# Editing an antibody Fv against an Hpt domain-containing protein

The target is an Hpt domain-containing protein from Roseobacteraceae: MVETIKSVRASFLAGLGARLERLDALMDRSEEAPGEVLPRIEEEAHRIRGLAASIDYDDLGRLASDAEDALRSHSAARPGQRLGEDARRHVEDFLDEMDRILTARG

The starting Fv, numbered sequentially along each chain: VH: EVQLVESGGGVVQPGGSLRLSCAASGFAFDRYSMSWIRQAPGKGLEWVSGILKDGSSTYYRDSVKGRFTISRDNSRKTLYLQMNSLRAEDTAVYYCARNQRSPRGLGALDYWGQGTTVTVSS VL: DIVMTQTPLSLPVTPGEPASISCRSNQDLSNSYGVSFLEWYLQKPGQSPRLLIYKASLRRSGVPDRFSGSGAGTDFTLRISRVEAEDVGVYYCMQSHQTPATFGQGTKVDIK

A model of the two together, with the target as the first chain:
């Protein structure tokens, strides 16, 4: 159990830089192509939400959940439109926590 | 898709002024800190100045402090470098570069423009 | 200002063989968590520089895995496991630990 959690966490950390680069590129494209890219950001937030709790990144898990919820609400209310400022802040906070983990542990 | 295009270079006499511009496209400009880097002919790279994503702080190498002013206009997605009291040693290709997004501030330079040439010659 | 020293300044290489470039700083580049803010760039002839490695060892997306960065604190190495002809150019290390950011002198990699 503990050895498996350590292995999953190490694998997550090893890939975290590339994942953050990809998510930042998606956020950049969300200005021009929100309908295409916002669902892809939501999908990534969903994946990280599911993983983060199991490897003791509770703050990341909470921020991923907040970002996923904001993206779902946006998709329902304003499909194909740019993020409003509150939803954008939730996504940015999620990405900032990924950067803090890289800067603190990497 | 990410593009940085510098302009405003030219030939000036010592003591002259130039204003460089960098037009940014293909990314959310207001999410990124920006830097100017220069390269004198046949020489290495030299960091000149940087500015945080919201313009709240600016930074300079000592040799340009008081002479150069970095600024940005996020609504126009444009970075600027005002260069006053130019000297021969300021002769270089000037690159606009984007800092990798980070709440820490200025970091790795992940995209660079093609550069604009400044020549300070009597 | 943090002084960055690269060795060698000129590195003739044979395609297919490994190559290494050293970068040393006169100050520790690490934060309190041990993360070193050291980057590697390649400037190919006639081109602008491009980022290869950040935080000493993280390979930027799209950079081939034959490039690797290692080291911490004050001593850093860029390795190319199998040099290819397109790897020719000038390699620079840069610290982003404190302003002003500073570069090493560059290492010119060229085919023998």
């Amino acid at each position: 159990m503990v050895e498996t959690i350590k292995s999953v966490r190490a694998s997550f950390l090893a890939g975290l830089g590339a994942r953050l680069e990809r998510l930042d590129a998606l956020m950049d494209r969300s200005e021009e192509a929100p309908g295409e890219v916002l669902p892809r950001i939501e999908e990534e937030a969903h994946r990280i939400r599911g993983l983060a709790a199991s490897i003791d990144y509770d703050d990341l898990g909470r921020l991923a959940s907040d970002a996923e919820d904001a993206l779902r609400s946006h998709s329902a209310a304003r499909p194909g439109q740019r993020l409003g400022e509150d939803a954008r802040r939730h996504v940015e906070d999620f990405l900032d926590e990924m950067d803090r983990i890289l800067t603190a542990r990497g | 898709e990410v593009q940085l295009v510098e302009s405003g270079g030219g030939v000036v006499q010592p003591g002259g002024s130039l204003r460089l511009s960098c037009a940014a496209s293909g990314f959310a400009f207001d999410r990124y800190s920006m830097s100017w880097i220069r390269q004198a002919p046949g020489k290495g790279l030299e960091w000149v100045s940087g500015i945080l994503k919201d313009g709240s702080s600016t930074y300079y190498r000592d040799s340009v402090k008081g002479r150069f002013t970095i600024s940005r206009d996020n609504s126009r997605k444009t970075l600027y470098l005002q260069m006053n009291s130019l000297r021969a040693e300021d002769t270089a290709v000037y690159y606009c570069a984007r800092n990798q997004r980070s709440p820490r501030g200025l970091g790795a330079l992940d995209y660079w423009g093609q550069g604009t040439t400044v020549t300070v010659s009597s | 200002d943090i002084v960055m020293t690269q060795t060698p300044l000129s590195l003739p290489v044979t395609p297919g063989e490994p190559a290494s470039i050293s970068c040393r700083s006169n100050q520790d580049l690490s934060n309190s968590y041990g993360v070193s803010f050291l980057e590697w760039y390649l400037q190919k002839p006639g081109q602008s520089p491009r980022l290869l490695i950040y935080k000493a060892s993280l390979r930027r997306s799209g950079v081939p895995d034959r490039f690797s960065g290692s080291g911490a604190g004050t001593d850093f190495t860029l390795r190319i496991s199998r040099v290819e002809a397109e790897d020719v150019g000038v390699y620079y290390c840069m610290q982003s630990h404190q302003t002003p950011a500073t570069f090493g002198q560059g290492t010119k990699v060229d085919i023998k």

Every structure and binding effect described here is predicted by computation rather than measured.

## Mutant 1

VH p.Arg31Ile with VL p.Tyr54Phe gives a far poorer predicted binder than the starting design, which remains the working design. In CDR-H1, VH Arg31 forms salt bridges with target Asp24, Asp28 and Glu92, whereas isoleucine only packs against target Arg89 and Glu92. Phenylalanine lacks the hydroxyl for the hydrogen bond from framework VL Tyr54 to target Glu21, and rests against target Asp28 instead. The pose changes, plausibly because polar anchors disappear from both chains.

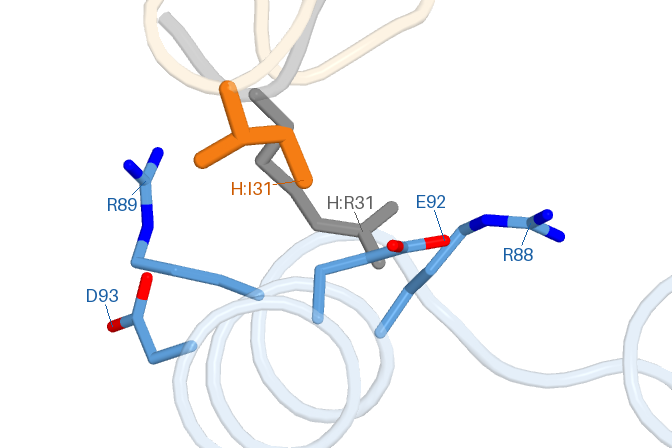
VH p.Arg31Ile near target Arg89 and Glu92, with the old binder laid onto the new pose, the old side chain gray, the new one orange and target residues blue. The close-ups each come from a single predicted structure, whose polar contacts are dashed; the text follows the consensus of the predictions, so the two can differ.

## Mutant 2

VH p.Tyr32Arg with VH p.Pro103Val is predicted to bind far more tightly, and becomes the working design. In CDR-H1, tyrosine's hydrogen bond to target Asp28 gives way to an arginine salt bridge with target Asp24, which VH Arg31 releases. In CDR-H3, valine keeps proline's packing on target Asp96 and Asp99, reaches Arg100, and adds a backbone hydrogen bond to Asp99. Arginine suits this acidic surface, and valine has the backbone NH that proline lacks, so either edit could contribute.

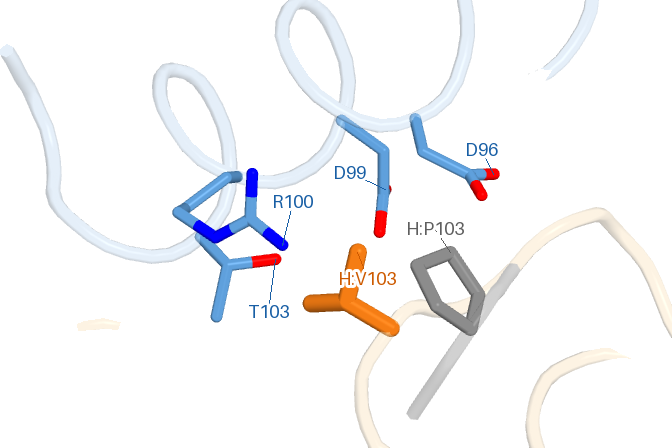
VH p.Pro103Val with target Asp96, Asp99, Arg100 and Thr103.

## Mutant 3

VH p.Phe27Met and VH p.Asp30Arg, both in CDR-H1, leave predicted binding about the same and are not kept. Methionine lies against target Asp28 as phenylalanine does. VH Asp30 pairs with target Arg88 but sits near target Glu85, and arginine reverses the arrangement. Either charge thus meets both attraction and repulsion, which may explain the even trade.

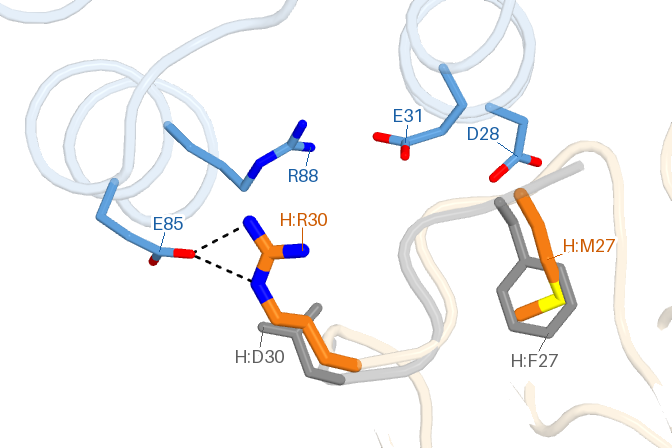
VH p.Asp30Arg and VH p.Phe27Met with target Asp28, Glu31, Glu85 and Arg88.

## Mutant 4

VL p.Tyr33Arg plus VL p.Leu58Val is expected to hurt, so the working design stands. VL Tyr33 in CDR-L1 packs on target Ala104. Arginine instead hydrogen-bonds to the backbone of target Arg105, a loop residue, bringing like charges together, and VL Val35 loses its contact there. In CDR-L2, the shorter valine gives up leucine's faint touch on target Leu102. Repulsion and lost packing may outweigh the new bond.

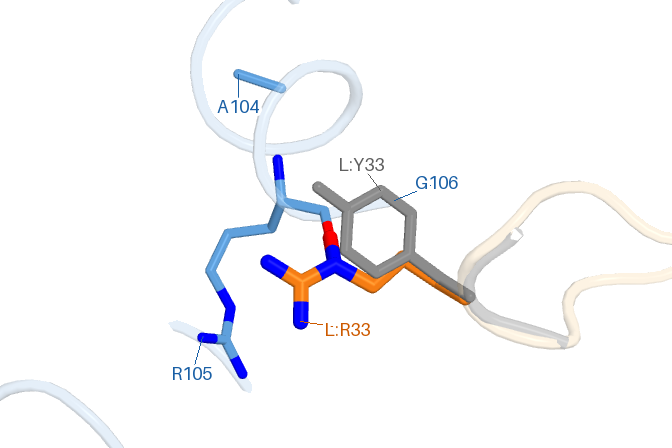
VL p.Tyr33Arg near target Ala104 and Arg105, with the old binder laid onto the new pose.

## Mutant 5

The pairing of VH p.Arg98Tyr and VL p.Phe37Asn is computed to be strongly unfavorable and is dropped. VH Arg98 in CDR-H3 forms a salt bridge with target Asp28, which the uncharged tyrosine only grazes. In CDR-L1, asparagine loses phenylalanine's packing on target Thr103. VH Arg32 also lets go of target Asp24, and new CDR-H1 contacts apparently cannot compensate.

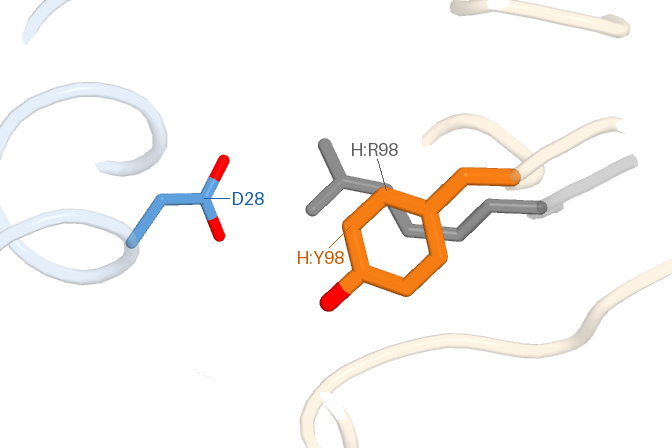
VH p.Arg98Tyr beside target Asp28.

## Mutant 6

With VH p.Arg101Trp and VL p.Leu58Lys, the Fv is predicted to bind far more weakly, and neither edit stays. VH Arg101 in CDR-H3 bridges target Asp24, Glu92 and Asp96 while packing on Leu95 and Asp99. The mutant has no reliable pose, so its contacts are unknown. Since VL Leu58 is peripheral, the likelier cause is placing a bulky, neutral ring in that acidic cluster.

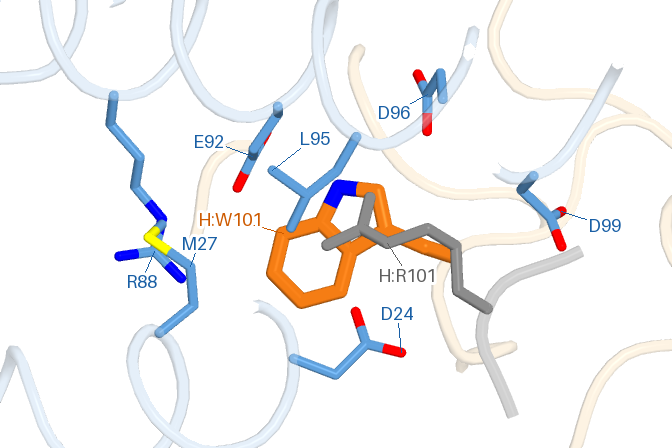
VH p.Arg101Trp with target residues including Asp24, Glu92 and Asp96.

## Mutant 7

VL p.Ser36Tyr with VL p.Arg60Asn makes a poorer predicted binder and is set aside. Before and after, position 36 in CDR-L1 only brushes target Arg105, and position 60 in CDR-L2 only brushes target Glu21. VH Gln100 even gains a hydrogen bond to that glutamate. The contacts do not explain the decline.

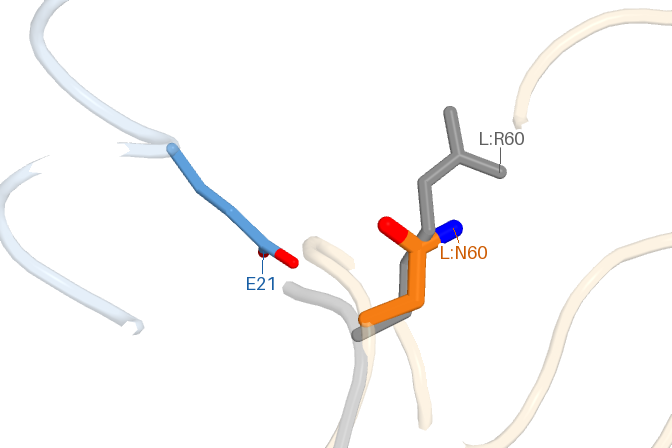
VL p.Arg60Asn near target Glu21.

## Mutant 8

Combining VH p.Phe27Tyr and VL p.Phe37Leu is expected to hurt, leaving the working design unchanged. Tyrosine preserves the packing on target Asp28. The smaller leucine, however, has no lasting contact with target Thr103, and VH Arg104 loses that residue too. As with asparagine in mutant 5, the result suggests that VL position 37 needs the ring's reach.

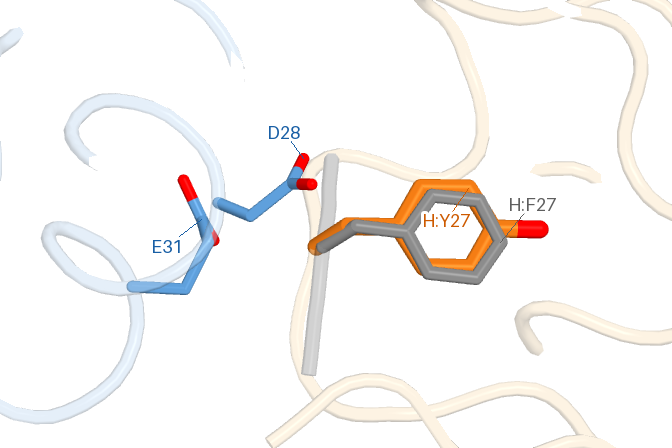
VH p.Phe27Tyr with target Asp28 and Glu31.

## Mutant 9

VH p.Arg31Ile, now with VH p.Asn99Leu, is computed to be highly unfavorable and is discarded. In the working design VH Arg31 just packs on target Glu92, and isoleucine keeps this while adding target Arg89. Position 99 in CDR-H3 has no stable target contact either way. Elsewhere, VH Arg104 loses target Thr103 and VL Val35 loses target Arg105. Both Ile31 mutants fare badly, perhaps because a branched hydrocarbon suits this charged patch poorly, but neither isolates the edit.

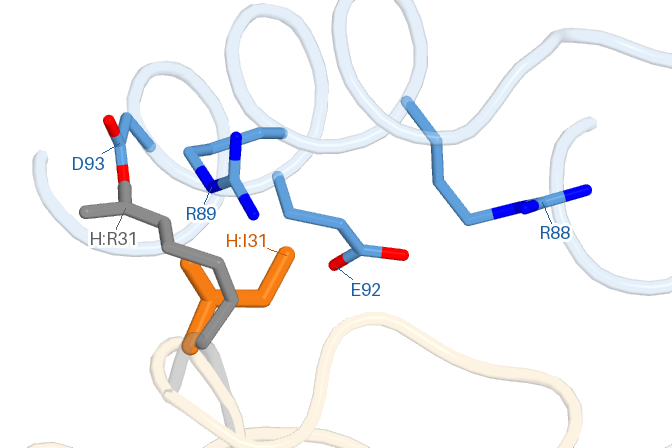
VH p.Arg31Ile near target Arg89 and Glu92, with the old binder laid onto the new pose.

## Mutant 10

The Fv carrying VH p.Arg32His and VL p.Leu58Arg is predicted to bind more weakly, so it is not adopted. Histidine abandons the salt bridge with target Asp24 and hydrogen-bonds to target Asp28, much like the original tyrosine, while VH Arg31 returns to both aspartates. VL Arg58 packs on target Leu102 and bonds to the backbone of target Leu13. The decline despite these gains hints that a full positive charge matters at VH position 32.

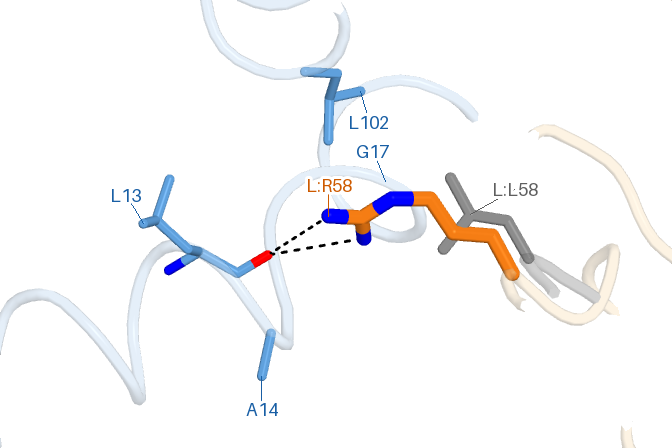
VL p.Leu58Arg with target Leu13, Ala14, Gly17 and Leu102.

## Mutant 11

VH p.Arg101Ser together with VL p.Tyr33Asn yields a much poorer predicted binder, and the working design is retained. No dependable pose emerges. Serine has neither the length nor the charge to link target Asp24, Glu92 and Asp96, and asparagine removes the ring that rests on target Ala104. Either loss could matter, though the resemblance to mutant 6 points toward VH Arg101.

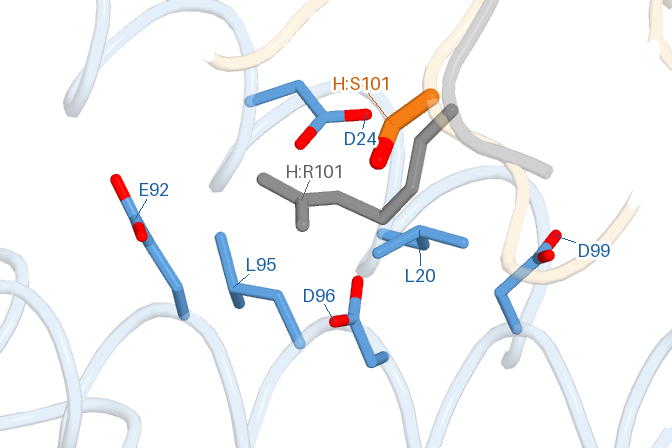
VH p.Arg101Ser with target residues including Asp24, Glu92 and Asp96.

## Mutant 12

VH p.Arg31Lys with VL p.Arg60Tyr is computed to be roughly neutral and is not carried forward. Lysine keeps the packing on target Glu92, adds Arg88 and forms a salt bridge with Glu85. Tyrosine lies against target Glu21, which arginine scarcely reaches. Extra contacts at these positions bring no net predicted gain.

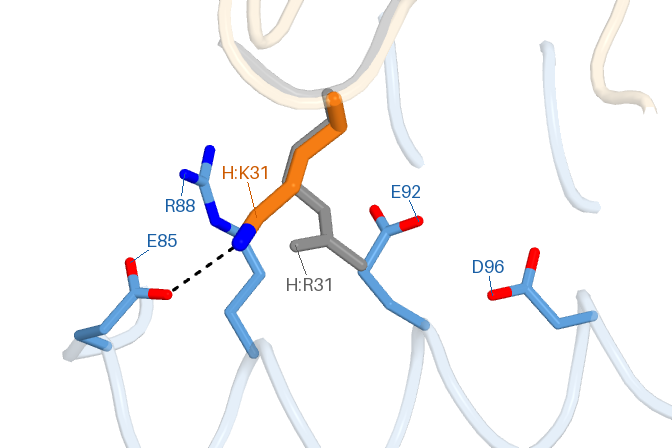
VH p.Arg31Lys with target Glu85, Arg88, Glu92 and Asp96.

## Mutant 13

VH p.Gly26Asn and VH p.Arg32Asp are together expected to hurt severely, and both are dropped. The complex cannot be placed with confidence. VH Gly26 in CDR-H1 only skims target Asp28 and Glu32, although replacing glycine can strain a loop. More probably, aspartate at VH position 32 turns the attraction to target Asp24 into repulsion.

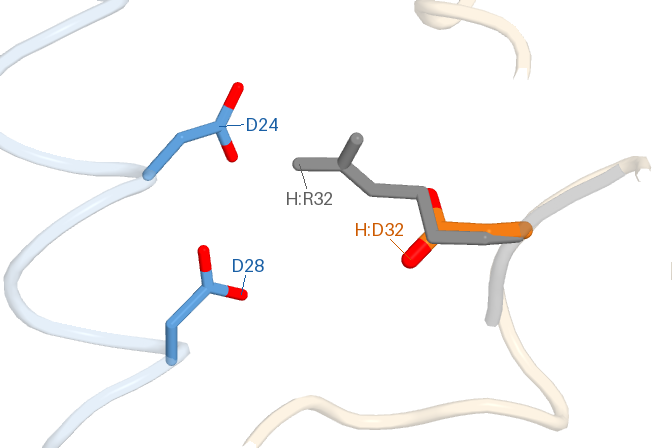
VH p.Arg32Asp near target Asp24 and Asp28, with the mutant laid onto the earlier design's pose.

## Mutant 14

A mutant with VH p.Ser57Lys and VH p.Val103Pro is predicted to bind much more weakly and is not kept. Position 57 in CDR-H2 makes no persistent target contact with either residue. The restored proline loses the backbone hydrogen bond to target Asp99 and nearly all of valine's packing. VL Tyr54 also leaves target Glu21 for the backbone of Gly17. This supports a role for VH Val103 in mutant 2, though the lysine may contribute here.

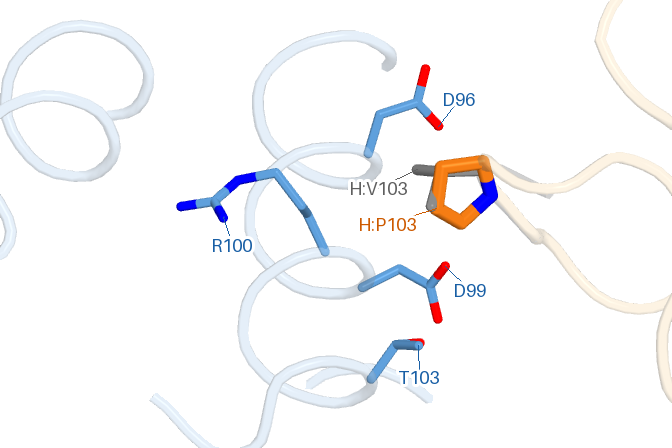
VH p.Val103Pro with target Asp96, Asp99, Arg100 and Thr103.

## Mutant 15

VH p.Arg101Leu plus VL p.Arg60His produces a far poorer predicted binder, so the working design holds. Leucine keeps the packing on target Leu95 but forfeits the salt bridges, and VH Asp110 now sits near the like-charged target Asp24. Histidine's new hydrogen bond to target Glu21 does not make up the difference. With aromatic, small polar and aliphatic replacements all faring badly, VH position 101 appears to need its charge.

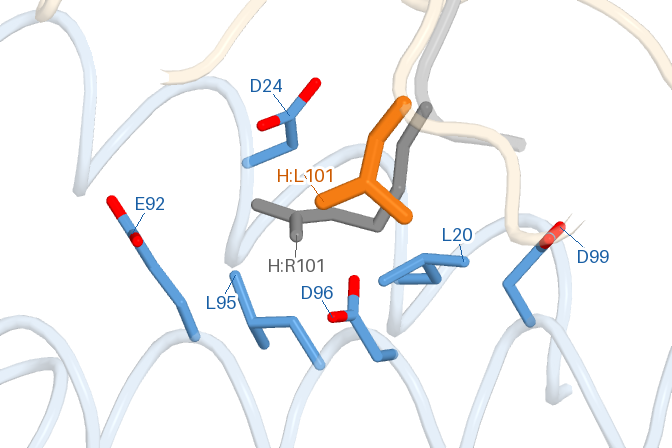
VH p.Arg101Leu with target residues including Asp24, Glu92, Leu95 and Asp96.

## Mutant 16

Predicted binding barely moves with VH p.Arg31Tyr and VH p.Val103Glu, and the working design stays. Tyrosine packs on target Arg88 as well as Glu92, suggesting that VH position 31 can do without a charge. Glutamate packs less widely than valine but retains target Arg100 and the backbone hydrogen bond to target Asp99. That bond, which proline cannot donate, may matter more than the side chain.

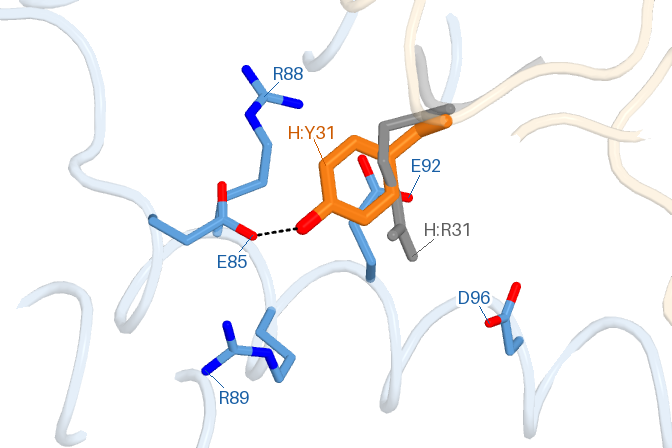
VH p.Arg31Tyr with target residues including Arg88 and Glu92.

## Mutant 17

VH p.Asp110Glu with VL p.Ala101Tyr is a better predicted binder and becomes the working design. Neither position, in CDR-H3 and CDR-L3 respectively, holds a steady target contact before or after. VH Arg101 gains packing on target Leu20, but it also does so in mutants 3 and 12 without benefit. The edits may support the loops indirectly, though the contacts leave the gain unexplained.

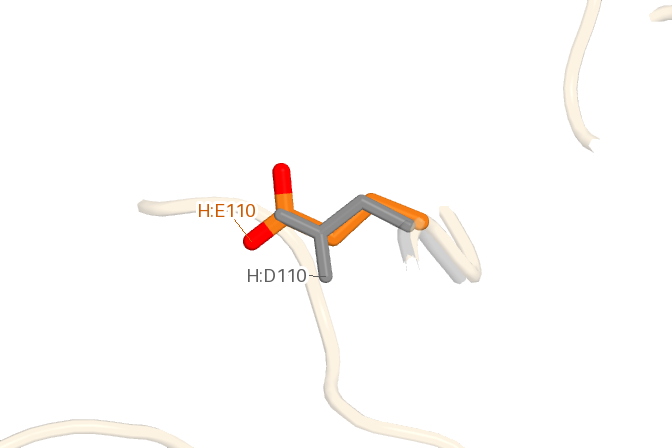
VH p.Asp110Glu, with no target residue close enough to be drawn.

## What the target wants from a binder

Mutant 17 is the best design overall and is predicted to bind far more tightly than the start, with a confidently modelled interface. It carries VH p.Tyr32Arg, VH p.Pro103Val, VH p.Asp110Glu and VL p.Ala101Tyr.

Its sequence: VH: EVQLVESGGGVVQPGGSLRLSCAASGFAFDRRSMSWIRQAPGKGLEWVSGILKDGSSTYYRDSVKGRFTISRDNSRKTLYLQMNSLRAEDTAVYYCARNQRSVRGLGALEYWGQGTTVTVSS VL: DIVMTQTPLSLPVTPGEPASISCRSNQDLSNSYGVSFLEWYLQKPGQSPRLLIYKASLRRSGVPDRFSGSGAGTDFTLRISRVEAEDVGVYYCMQSHQTPYTFGQGTKVDIK

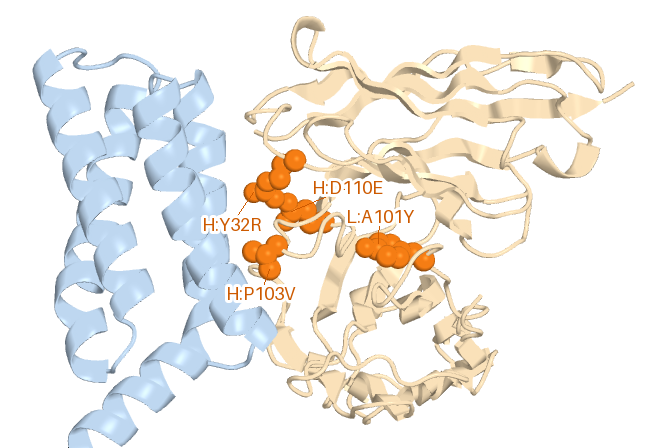
The final complex, with the target pale blue, the binder pale orange and side chains that differ from the start as orange spheres.

Because edits come in pairs, preferences at single positions are inferences. The predictions chiefly favor long, positive side chains facing the target's acidic helices: VH Arg101 at Asp24, Glu92 and Asp96, VH Arg32 at Asp24, and VH Arg98 at Asp28. VH position 103 does best with a backbone free to bond to target Asp99, as with valine. On VL, they favor keeping the rings of Phe37 on target Thr103 and Tyr33 on target Ala104, along with the Tyr54 hydroxyl at target Glu21. VH Glu110 and VL Tyr101 are favored as a pair.

VH positions 27, 30 and 31 appear more permissive, apart from isoleucine at 31. The predictions argue against neutralizing or reversing the anchoring arginines, restoring proline at VH position 103, shrinking VL Phe37, or placing a positive charge at VL position 33 beside target Arg105.